# Mutating a nanobody against bacterial dihydrofolate reductase

The surface covered by this nanobody was a greasy pocket and its surrounding loops on a bacterial dihydrofolate reductase, an enzyme of folate metabolism.

Target sequence: MTRPPDISLIVAMARNRVIGADNAMPWHLSADLKRFRALTLGKPVLMGRKTHESIGRVLPGRQNIILTRSPDFHAPGCTIVHDLGELATVCSGAPELMVIGGSAVYEALLPRARRLYLTLIDHDYPGDTYFPEFAAADWREISREDVRNDPDFPWPYSYLVLERASPEARCQ

Starting nanobody: EVKLVESGGGLVQPGGSLRLSCAASGSISRFGLVGWYRQTPGKQRDLVADIASSGITNYGDSVKGRFTISRDNTKNTVYLQMNSLKPEDTAVYYCYGSRRFLPAYWGQGTQVTVSS

Predicted starting complex, target first:
């Protein structure tokens, strides 16, 4: 039996937790695109059907895995799964699976995630799609980078890496 | 694959107006943001304006109140109306369209020169 990958979520969100509006990202942050590529390249990426459709192509250099309930869905160049139990097999022993959205897939995988790679934009955006709420006590910040003066972006933002806290650590 | 082609640049006197257009070879409704940056030789690129699919706009501080961005998804075109132009607005203006998880598309640029 193939060992399942550790599950990580990667997401950029507004201060009010918005991650999307009208099937699109409501901001352009080129530094975050570079970070996203650096963190995901060479790893399997998991997304819902709507996220794949909004991208409009296969993300290069990564195994693109699409979770859908449609038994006859076809996307050339992608791996299709119909339930989460298939992930260990299709990831072929990869140590880390990167969940890239959308909101339903984040919600389904958040309870199983070991890491969150967050980009937090310090500005509220109107939107219709949100990252699921999570308890700060469940997560330990293992790195943080604050950016306040990016000439290509009007708001401050932060890169965070969170790991799931152990039950023993929380009891102390 | 989408190409972006700017037009409407040129020479104009201070206080004048220009309207830039950016024609896309494909649908712009899939872009999260479409908009304009500008660049003066030897300087970094500055945001001029962008507009989200929701219609929400964002303007650079130096152009706020003078420039207006709009988009026409049926014509796959983005417009920048530039009023009360100043010599400081002299730059190459680049159209861009953002993509989810991928680098943005950029036009080749159109020169705007504000000179008496």
């Amino acid at each position: 039996m193939t060992r399942p990958p550790d599950i990580s979520l990667i997401v950029a969100m507004a201060r009010n937790r918005v991650i999307g509006a009208d099937n699109a990202m409501p901001w352009h942050l080129s530094a975050d695109l570079k970070r996203f590529r650096a963190l995901t390249l060479g790893k399997p990426v998991l997304m819902g059907r709507k996220t794949h459709e909004s991208i409009g192509r296969v993300l290069p250099g990564r195994q693109n895995i699409i979770l859908t309930r449609s038994p006859d869905f076809h996307a050339p160049g992608c791996t299709i799964v119909h339930d989460l139990g298939e992930l260990a097999t299709v990831c072929s022993g990869a140590p880390e699976l990167m969940v890239i959205g959308g909101s339903a897939v984040y919600e389904a995988l958040l309870p199983r995630a070991r890491r969150l790679y967050l980009t937090l934009i310090d500005h509220d955006y109107p939107g219709d799609t949100y990252f699921p709420e999570f308890a700060a006590a469940d997560w330990r910040e293992i790195s943080r980078e604050d950016v306040r003066n990016d000439p290509d972006f009007p708001w401050p933002y932060s890169y965070l890496v969170l790991e799931r806290a152990s039950p023993e650590a929380r009891c102390q | 694959e989408v190409k972006l082609v700017e037009s409407g640049g040129g020479l104009v006197q201070p206080g004048g107006s220009l309207r830039l257009s950016c024609a896309a070879s494909g649908s712009i409704s899939r872009f999260g943001l479409v908009g304009w940056y500008r660049q003066t030789p030897g300087k970094q690129r500055d945001l001029v304006a962008d507009i989200a699919s929701s219609g929400i706009t964002n303007y650079g501080d130096s152009v706020k109140g003078r420039f207006t961005i709009s988009r026409d998804n049926t014509k796959n075109t983005v417009y920048l109306q530039m009023n009360s132009l100043k010599p400081e607005d002299t730059a190459v203006y680049y159209c861009y369209g953002s993509r989810r998880f991928l680098p943005a598309y950029w036009g080749q640029g159109t020169q705007v020169t504000v000179s008496s």

Residues are numbered sequentially along each chain, not by an antibody scheme. Every structure and outcome here was a computer prediction, and none was measured at the bench.

The target's Met25, Phe36, Ile55, Leu59 and Ile100 lined the pocket, which held Phe101 from the binder's CDR3 loop. Nearby, the binder's CDR1 lay against target Pro26, Trp27 and His28, and its CDR2 reached target Pro126. Each variant carried two mutations and was compared with the parent, the best design up to that point.

## Aspartate 50 to glutamate, phenylalanine 101 to tryptophan

The binder's Asp50, in CDR2, had no stable contact, while Phe101 occupied the pocket. Modelled with the target, the variant seemed a far weaker binder and was set aside. It had no reliable pose, so there were no new contacts to explain the loss or to implicate either mutation.

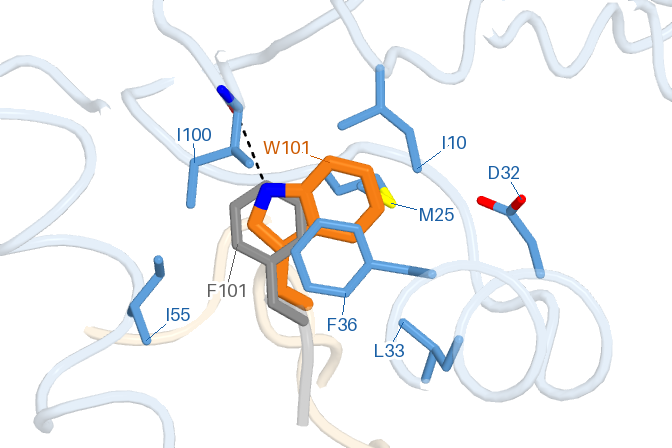
Phenylalanine 101 to tryptophan near target Met25, Leu33, Phe36 and Ile55, with the old side chain gray, the new one orange and target residues blue. Each close-up shows one of several predicted models, with close polar atoms joined by dashes; a bond that most other predictions lack is treated as absent in the text.

## Leucine 33 to serine, phenylalanine 101 to leucine

The binder's Leu33 rested on target Pro26, Trp27 and His28, and Phe101 on the pocket lining. Checked in silico, this pair looked like a downgrade and was dropped. The complex was uncertain, but both replacements were smaller and may have buried less hydrophobic surface.

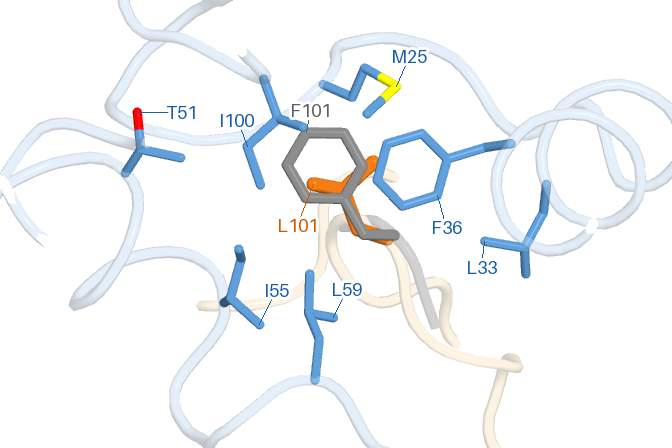
Phenylalanine 101 to leucine among target Met25, Phe36, Ile55 and Leu59.

## Arginine 99 to methionine, phenylalanine 101 to methionine

The binder's Arg99 sat close to target Arg57, a like charge, while Phe101 lay in the pocket. Given two methionines, the binder was predicted to bind far worse, and the parent stayed. No dependable pose emerged. Any relief of repulsion may have been outweighed by trading a rigid ring for a flexible chain.

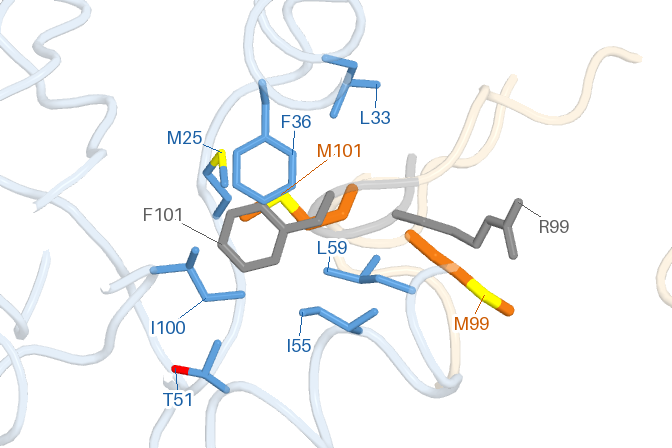
Arginine 99 and phenylalanine 101 to methionine, with target Met25, Phe36, Ile55 and Leu59.

## Phenylalanine 101 to aspartate, alanine 104 to valine

The binder's Phe101 was surrounded by nonpolar side chains, and Ala104 only grazed target His28. The predicted call was sharply reduced binding, so neither mutation was kept. The binder could not be placed with confidence. Stripping water from a carboxylate to bury it in a greasy pocket is costly, which made aspartate the likelier culprit.

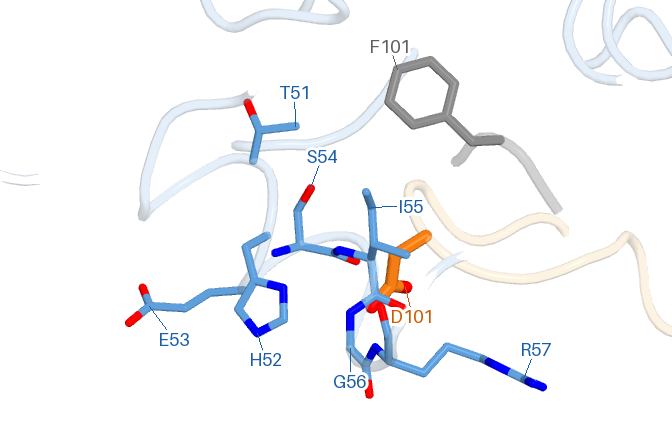
Phenylalanine 101 to aspartate, laid onto the parent's pose, near target Ser54, Ile55 and Arg57.

## Arginine 30 to serine, serine 98 to arginine

The binder's Arg30 made no lasting contact, whereas Ser98 sat against target His28. The variant was expected to bind far less avidly than the parent and was discarded. Its pose was unresolved, though a long, charged arginine may have been hard to fit where serine had sat.

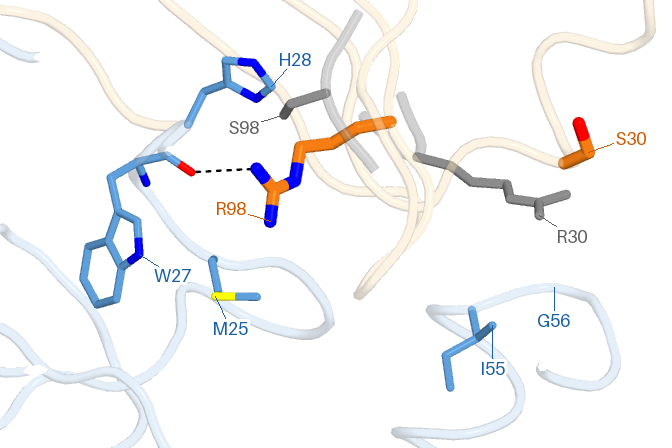
Serine 98 to arginine and arginine 30 to serine, with target Met25, Trp27 and His28.

## Isoleucine 56 to leucine, arginine 99 to glutamate

The binder's Ile56 leaned on target Pro126, and Arg99 was near target Arg57. In the modelled complex, the variant seemed a much weaker binder and went no further. Glutamate might have attracted Arg57, and leucine is merely an isomer of isoleucine, but without a trustworthy pose the result remained unexplained.

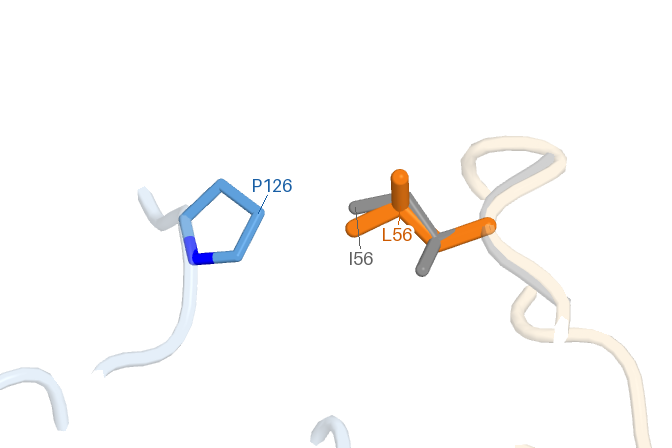
Isoleucine 56 to leucine, laid onto the parent's pose, beside target Pro126.

## Arginine 30 to lysine, tyrosine 96 to arginine

The binder's Arg30 had no steady partner, and Tyr96 lay against target His28. Computationally, this looked like a large downgrade, leaving the parent in place. No convincing pose was found. Lysine preserved the charge at position 30, so suspicion fell more on the new charge beside His28.

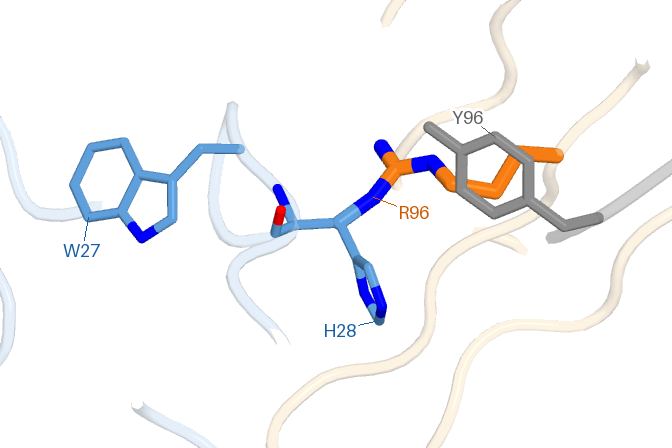
Tyrosine 96 to arginine near target Trp27 and His28.

## Glycine 32 to tyrosine, proline 103 to arginine

The binder's Gly32 brushed target Ala24 and Met25, and its Pro103 brushed target Leu33. With both mutations, it was predicted to bind far worse, and both were dropped. The pose was uncertain. Replacing glycine and proline can reshape loops, so CDR1 or CDR3 may have been distorted.

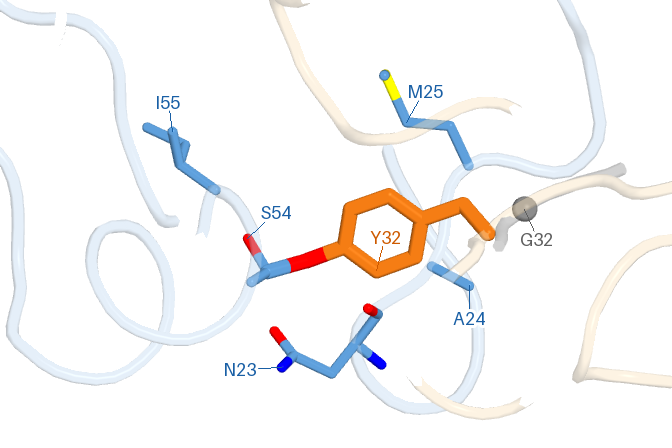
Glycine 32 to tyrosine near target Asn23, Ala24 and Met25.

## Glycine 32 to tyrosine, phenylalanine 101 to isoleucine

The binder's Gly32 again lay lightly against target Ala24 and Met25, with Phe101 in the pocket. The prediction was a steep loss of binding, and the starting design remained the parent. There was no credible pose. Tyrosine may have crowded the target's loop, or branched isoleucine may have filled the pocket poorly.

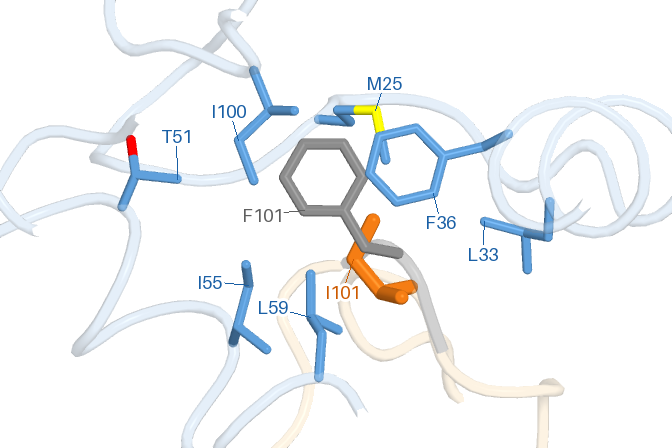
Phenylalanine 101 to isoleucine among target Met25, Phe36, Ile55 and Ile100.

## Tyrosine 96 to leucine, serine 98 to threonine

The binder's Tyr96 and Ser98 both pressed against target His28. The variant was expected to bind more avidly and became the parent. Thr98 held that contact, Leu96 made it only faintly, and the binder's Leu102 gained packing against target Ile55. CDR3 may have settled better at the pocket's edge, although neither mutation could be credited alone.

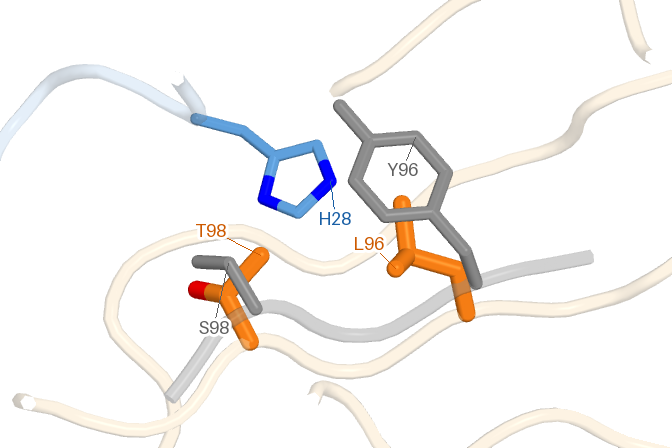
Tyrosine 96 to leucine and serine 98 to threonine around target His28.

## Serine 54 to glycine, phenylalanine 101 to tryptophan

The binder's Ser54 just reached target Asp22, and Phe101 still touched target Met25, Phe36, Ile55, Leu59 and Ile100. Modelled in complex, the variant seemed a far stronger binder and took over as parent.

The pose shifted. Trp101 kept Met25, Phe36 and Ile55 but exchanged Leu59 and Ile100 for target Leu33, while the backbone of Gly54 hydrogen-bonded to target Asp22. In the binder's framework, Gln44 bonded to the backbone of target Asp150 and Phe153, and Arg45 made a backbone-to-backbone bond with target Pro151. The binder's Arg99 moved away from target Arg57, and its Leu102 left target Leu59.

Glycine's flexibility may have let CDR2 turn toward Asp22 while the broad indole ring spanned the pocket. Tryptophan had fared badly with different partners, so its value probably depended on context.

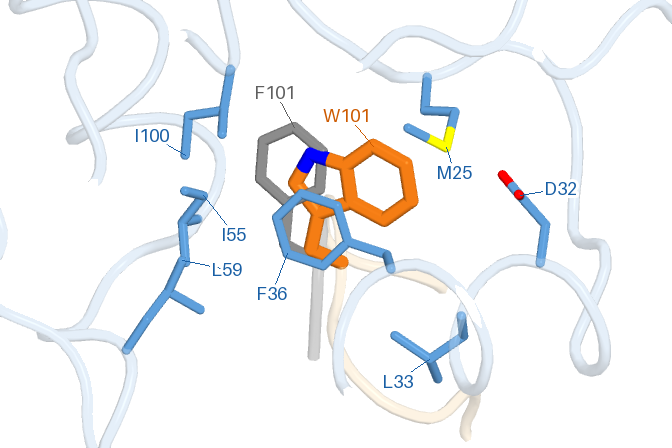
Phenylalanine 101 to tryptophan among target Met25, Leu33, Phe36 and Ile55.

## Asparagine 58 to leucine, tryptophan 101 to leucine

The binder's Asn58 lay on target Tyr125 and Pro126, and Trp101 on target Met25, Leu33, Phe36 and Ile55. In silico, the pair looked like a severe downgrade and was not kept. Leu58 retained its neighbours, but Leu101 fell short of target Leu33. Packing also disappeared between binder Leu102 and target Ile55, binder Pro103 and target Leu33, and binder Arg45 and target Asp152. An underfilled pocket may have loosened the whole loop.

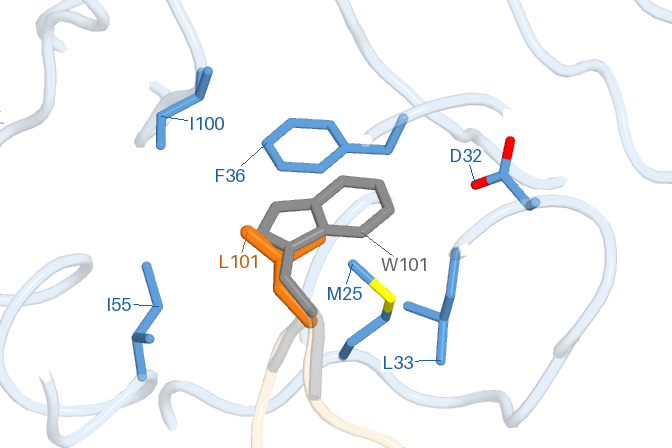
Tryptophan 101 to leucine among target Met25, Leu33, Phe36 and Ile55.

## Leucine 33 to methionine, alanine 104 to tyrosine

The binder's Leu33 covered target Pro26 and Trp27, and Ala104 met target His28. Given these mutations, it was predicted to bind far worse, so the parent stood. Met33 touched target Ala24, Pro26 and His28. Tyr104 reached target His28, Leu29 and Leu33 and bonded to the Leu29 backbone. However, the framework hydrogen bonds from Gln44 and Arg45 vanished, suggesting that local gains had levered the binder off a distant support.

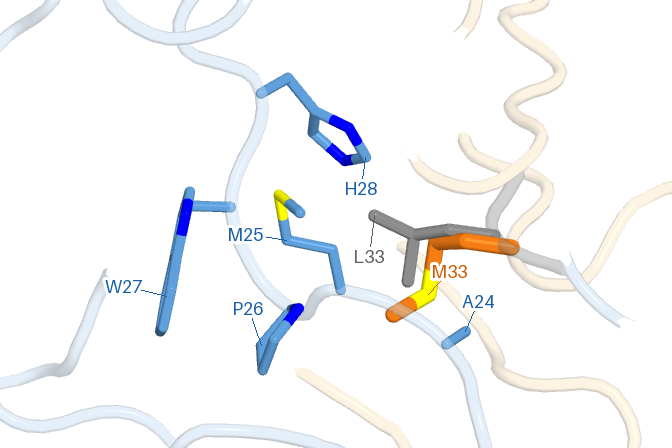
Leucine 33 to methionine beside target Ala24, Pro26, Trp27 and His28.

## Isoleucine 56 to lysine, leucine 96 to glutamine

The binder's Ile56 now nestled among target Ala21, Asp22, Pro126, Gly127 and Asp128, with a backbone bond to Asp22, and Leu96 rested on target His28. The predicted call was greatly reduced binding, and the variant was dropped. It had no reliable pose. Despite the nearby acids, lysine may have been a poor substitute for compact hydrophobic packing, and glutamine also made a nonpolar contact polar.

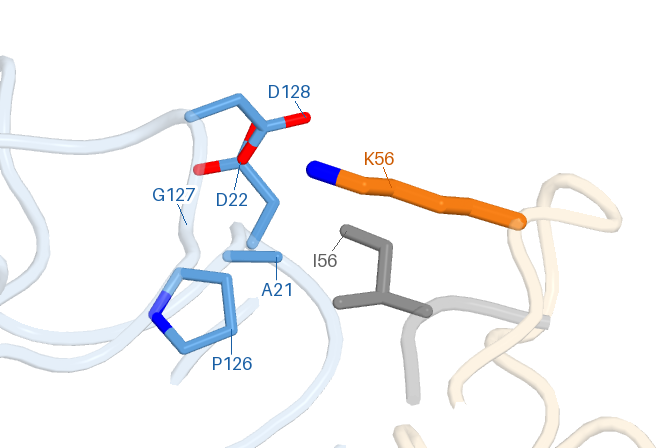
Isoleucine 56 to lysine near target Ala21, Asp22, Pro126 and Asp128.

## Glycine 54 to serine, proline 103 to aspartate

The binder's Gly54 bonded through its backbone to target Asp22, and Pro103 lay against target Leu33. The variant was expected to bind far less avidly than the parent, which was retained. The complex was unresolved. Serine may have constrained the CDR2 turn, or aspartate may have loosened CDR3 and put charge against a leucine.

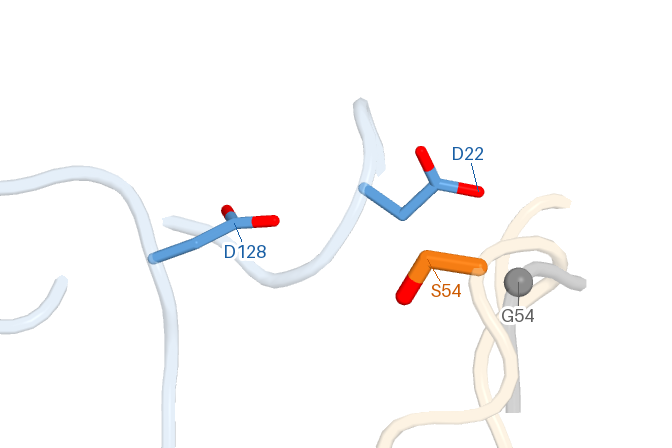
Glycine 54 to serine near target Asp22 and Asp128.

## Glycine 54 to arginine, asparagine 58 to arginine

The binder's Gly54 engaged target Asp22, while Asn58 sat on target Tyr125 and Pro126. As modelled, the variant seemed a much weaker binder and was set aside. Arg54 kept the backbone bond, so that bond did not require glycine, but Arg58 left its old neighbours to bond with the backbone of target Pro26.

The binder's Arg100 and Trp101 gained bonds to the backbone of target Ile19 and Ile100, respectively. Meanwhile, its Leu33 lost target Trp27, and the framework bonds to target Pro151 and Phe153 broke. The bulky arginines may have tilted the binder.

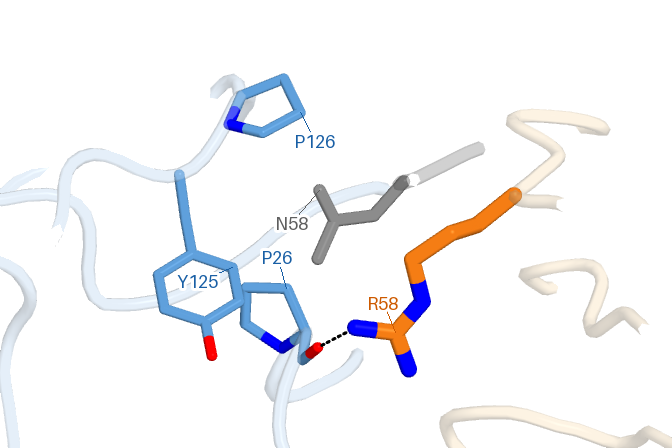
Asparagine 58 to arginine near target Pro26, Tyr125 and Pro126.

## Aspartate 50 to glutamate, threonine 98 to serine

The binder's Asp50 skimmed target Pro26, and Thr98 pressed on target His28. Checked in silico, the variant looked like an upgrade and became the parent. The longer Glu50 lightly touched target Pro26, Trp27 and Tyr125, while Ser98 eased away from His28. These small changes did not clearly explain the gain.

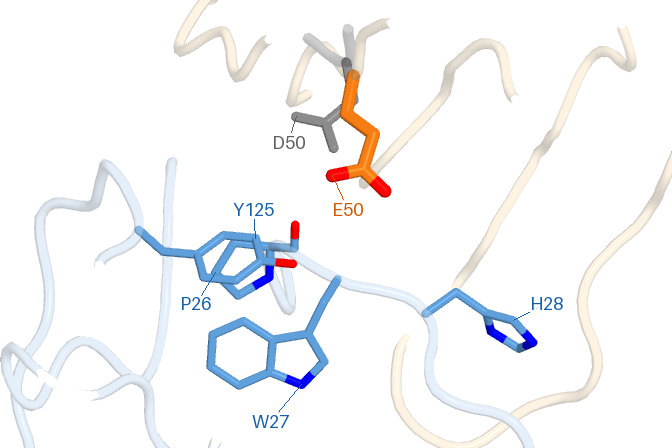
Aspartate 50 to glutamate near target Pro26, Trp27 and Tyr125.

## Serine 98 to threonine, tryptophan 101 to tyrosine

The binder's Ser98 grazed target His28, and Trp101 touched target Met25, Asp32, Leu33, Phe36 and Ile55. With both mutations, it was predicted to bind far worse, and neither was kept. Thr98 packed against His28 again. Tyr101 exchanged Asp32 and Leu33 for target Leu59 and Ile100, bonding to the latter's backbone, while binder Ile56 lost target Gly127. Threonine had been tolerated before, so the narrower ring was the likelier cause.

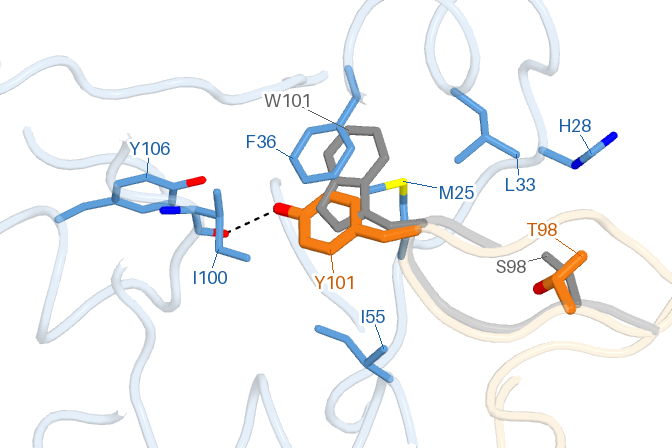
Tryptophan 101 to tyrosine and serine 98 to threonine, with target Met25, His28, Phe36 and Ile100.

## The best design

Final nanobody: EVKLVESGGGLVQPGGSLRLSCAASGSISRFGLVGWYRQTPGKQRDLVAEIASGGITNYGDSVKGRFTISRDNTKNTVYLQMNSLKPEDTAVYYCLGSRRWLPAYWGQGTQVTVSS

The best design carried aspartate 50 to glutamate, serine 54 to glycine, tyrosine 96 to leucine and phenylalanine 101 to tryptophan, with position 98 back at serine. It had a confidently modelled interface and was predicted to bind far better than the start. Only Gly54 and Leu96 separated it from the poorly ranked first variant, showing how much the mutations depended on their company.

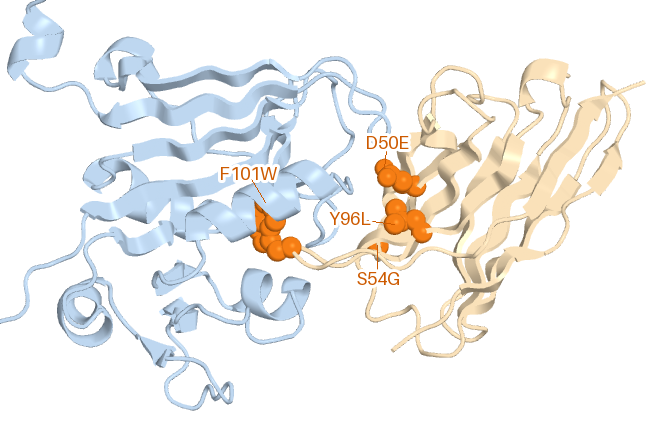
The final complex, with the target pale blue, the binder pale orange and side chains that differ from the start as orange spheres.

## What the target wants from a binder

The predictions favored a large aromatic at binder position 101, best of all tryptophan, against target Met25, Leu33, Phe36 and Ile55. Binder Arg100 and Leu102 supported it around target Ile55, and Pro103 against target Leu33. In CDR2, they favored glycine at 54 with backbone bonds to target Asp22, isoleucine at 56, asparagine at 58 against target Tyr125 and Pro126, and tentatively glutamate at 50.

Along target Pro26 to His28, the preferred binder residues were leucine at 33 and 96, serine or threonine at 98, and alanine at 104. Framework Gln44 and Arg45 held the target's backbone from Asp150 to Phe153.

The predictions disfavored variants with aliphatic or charged residues at 101, arginine beside target His28, or added bulk that gained local contacts while losing the framework bonds. Because mutations always came in pairs, these preferences were firmer for combinations than for any single residue.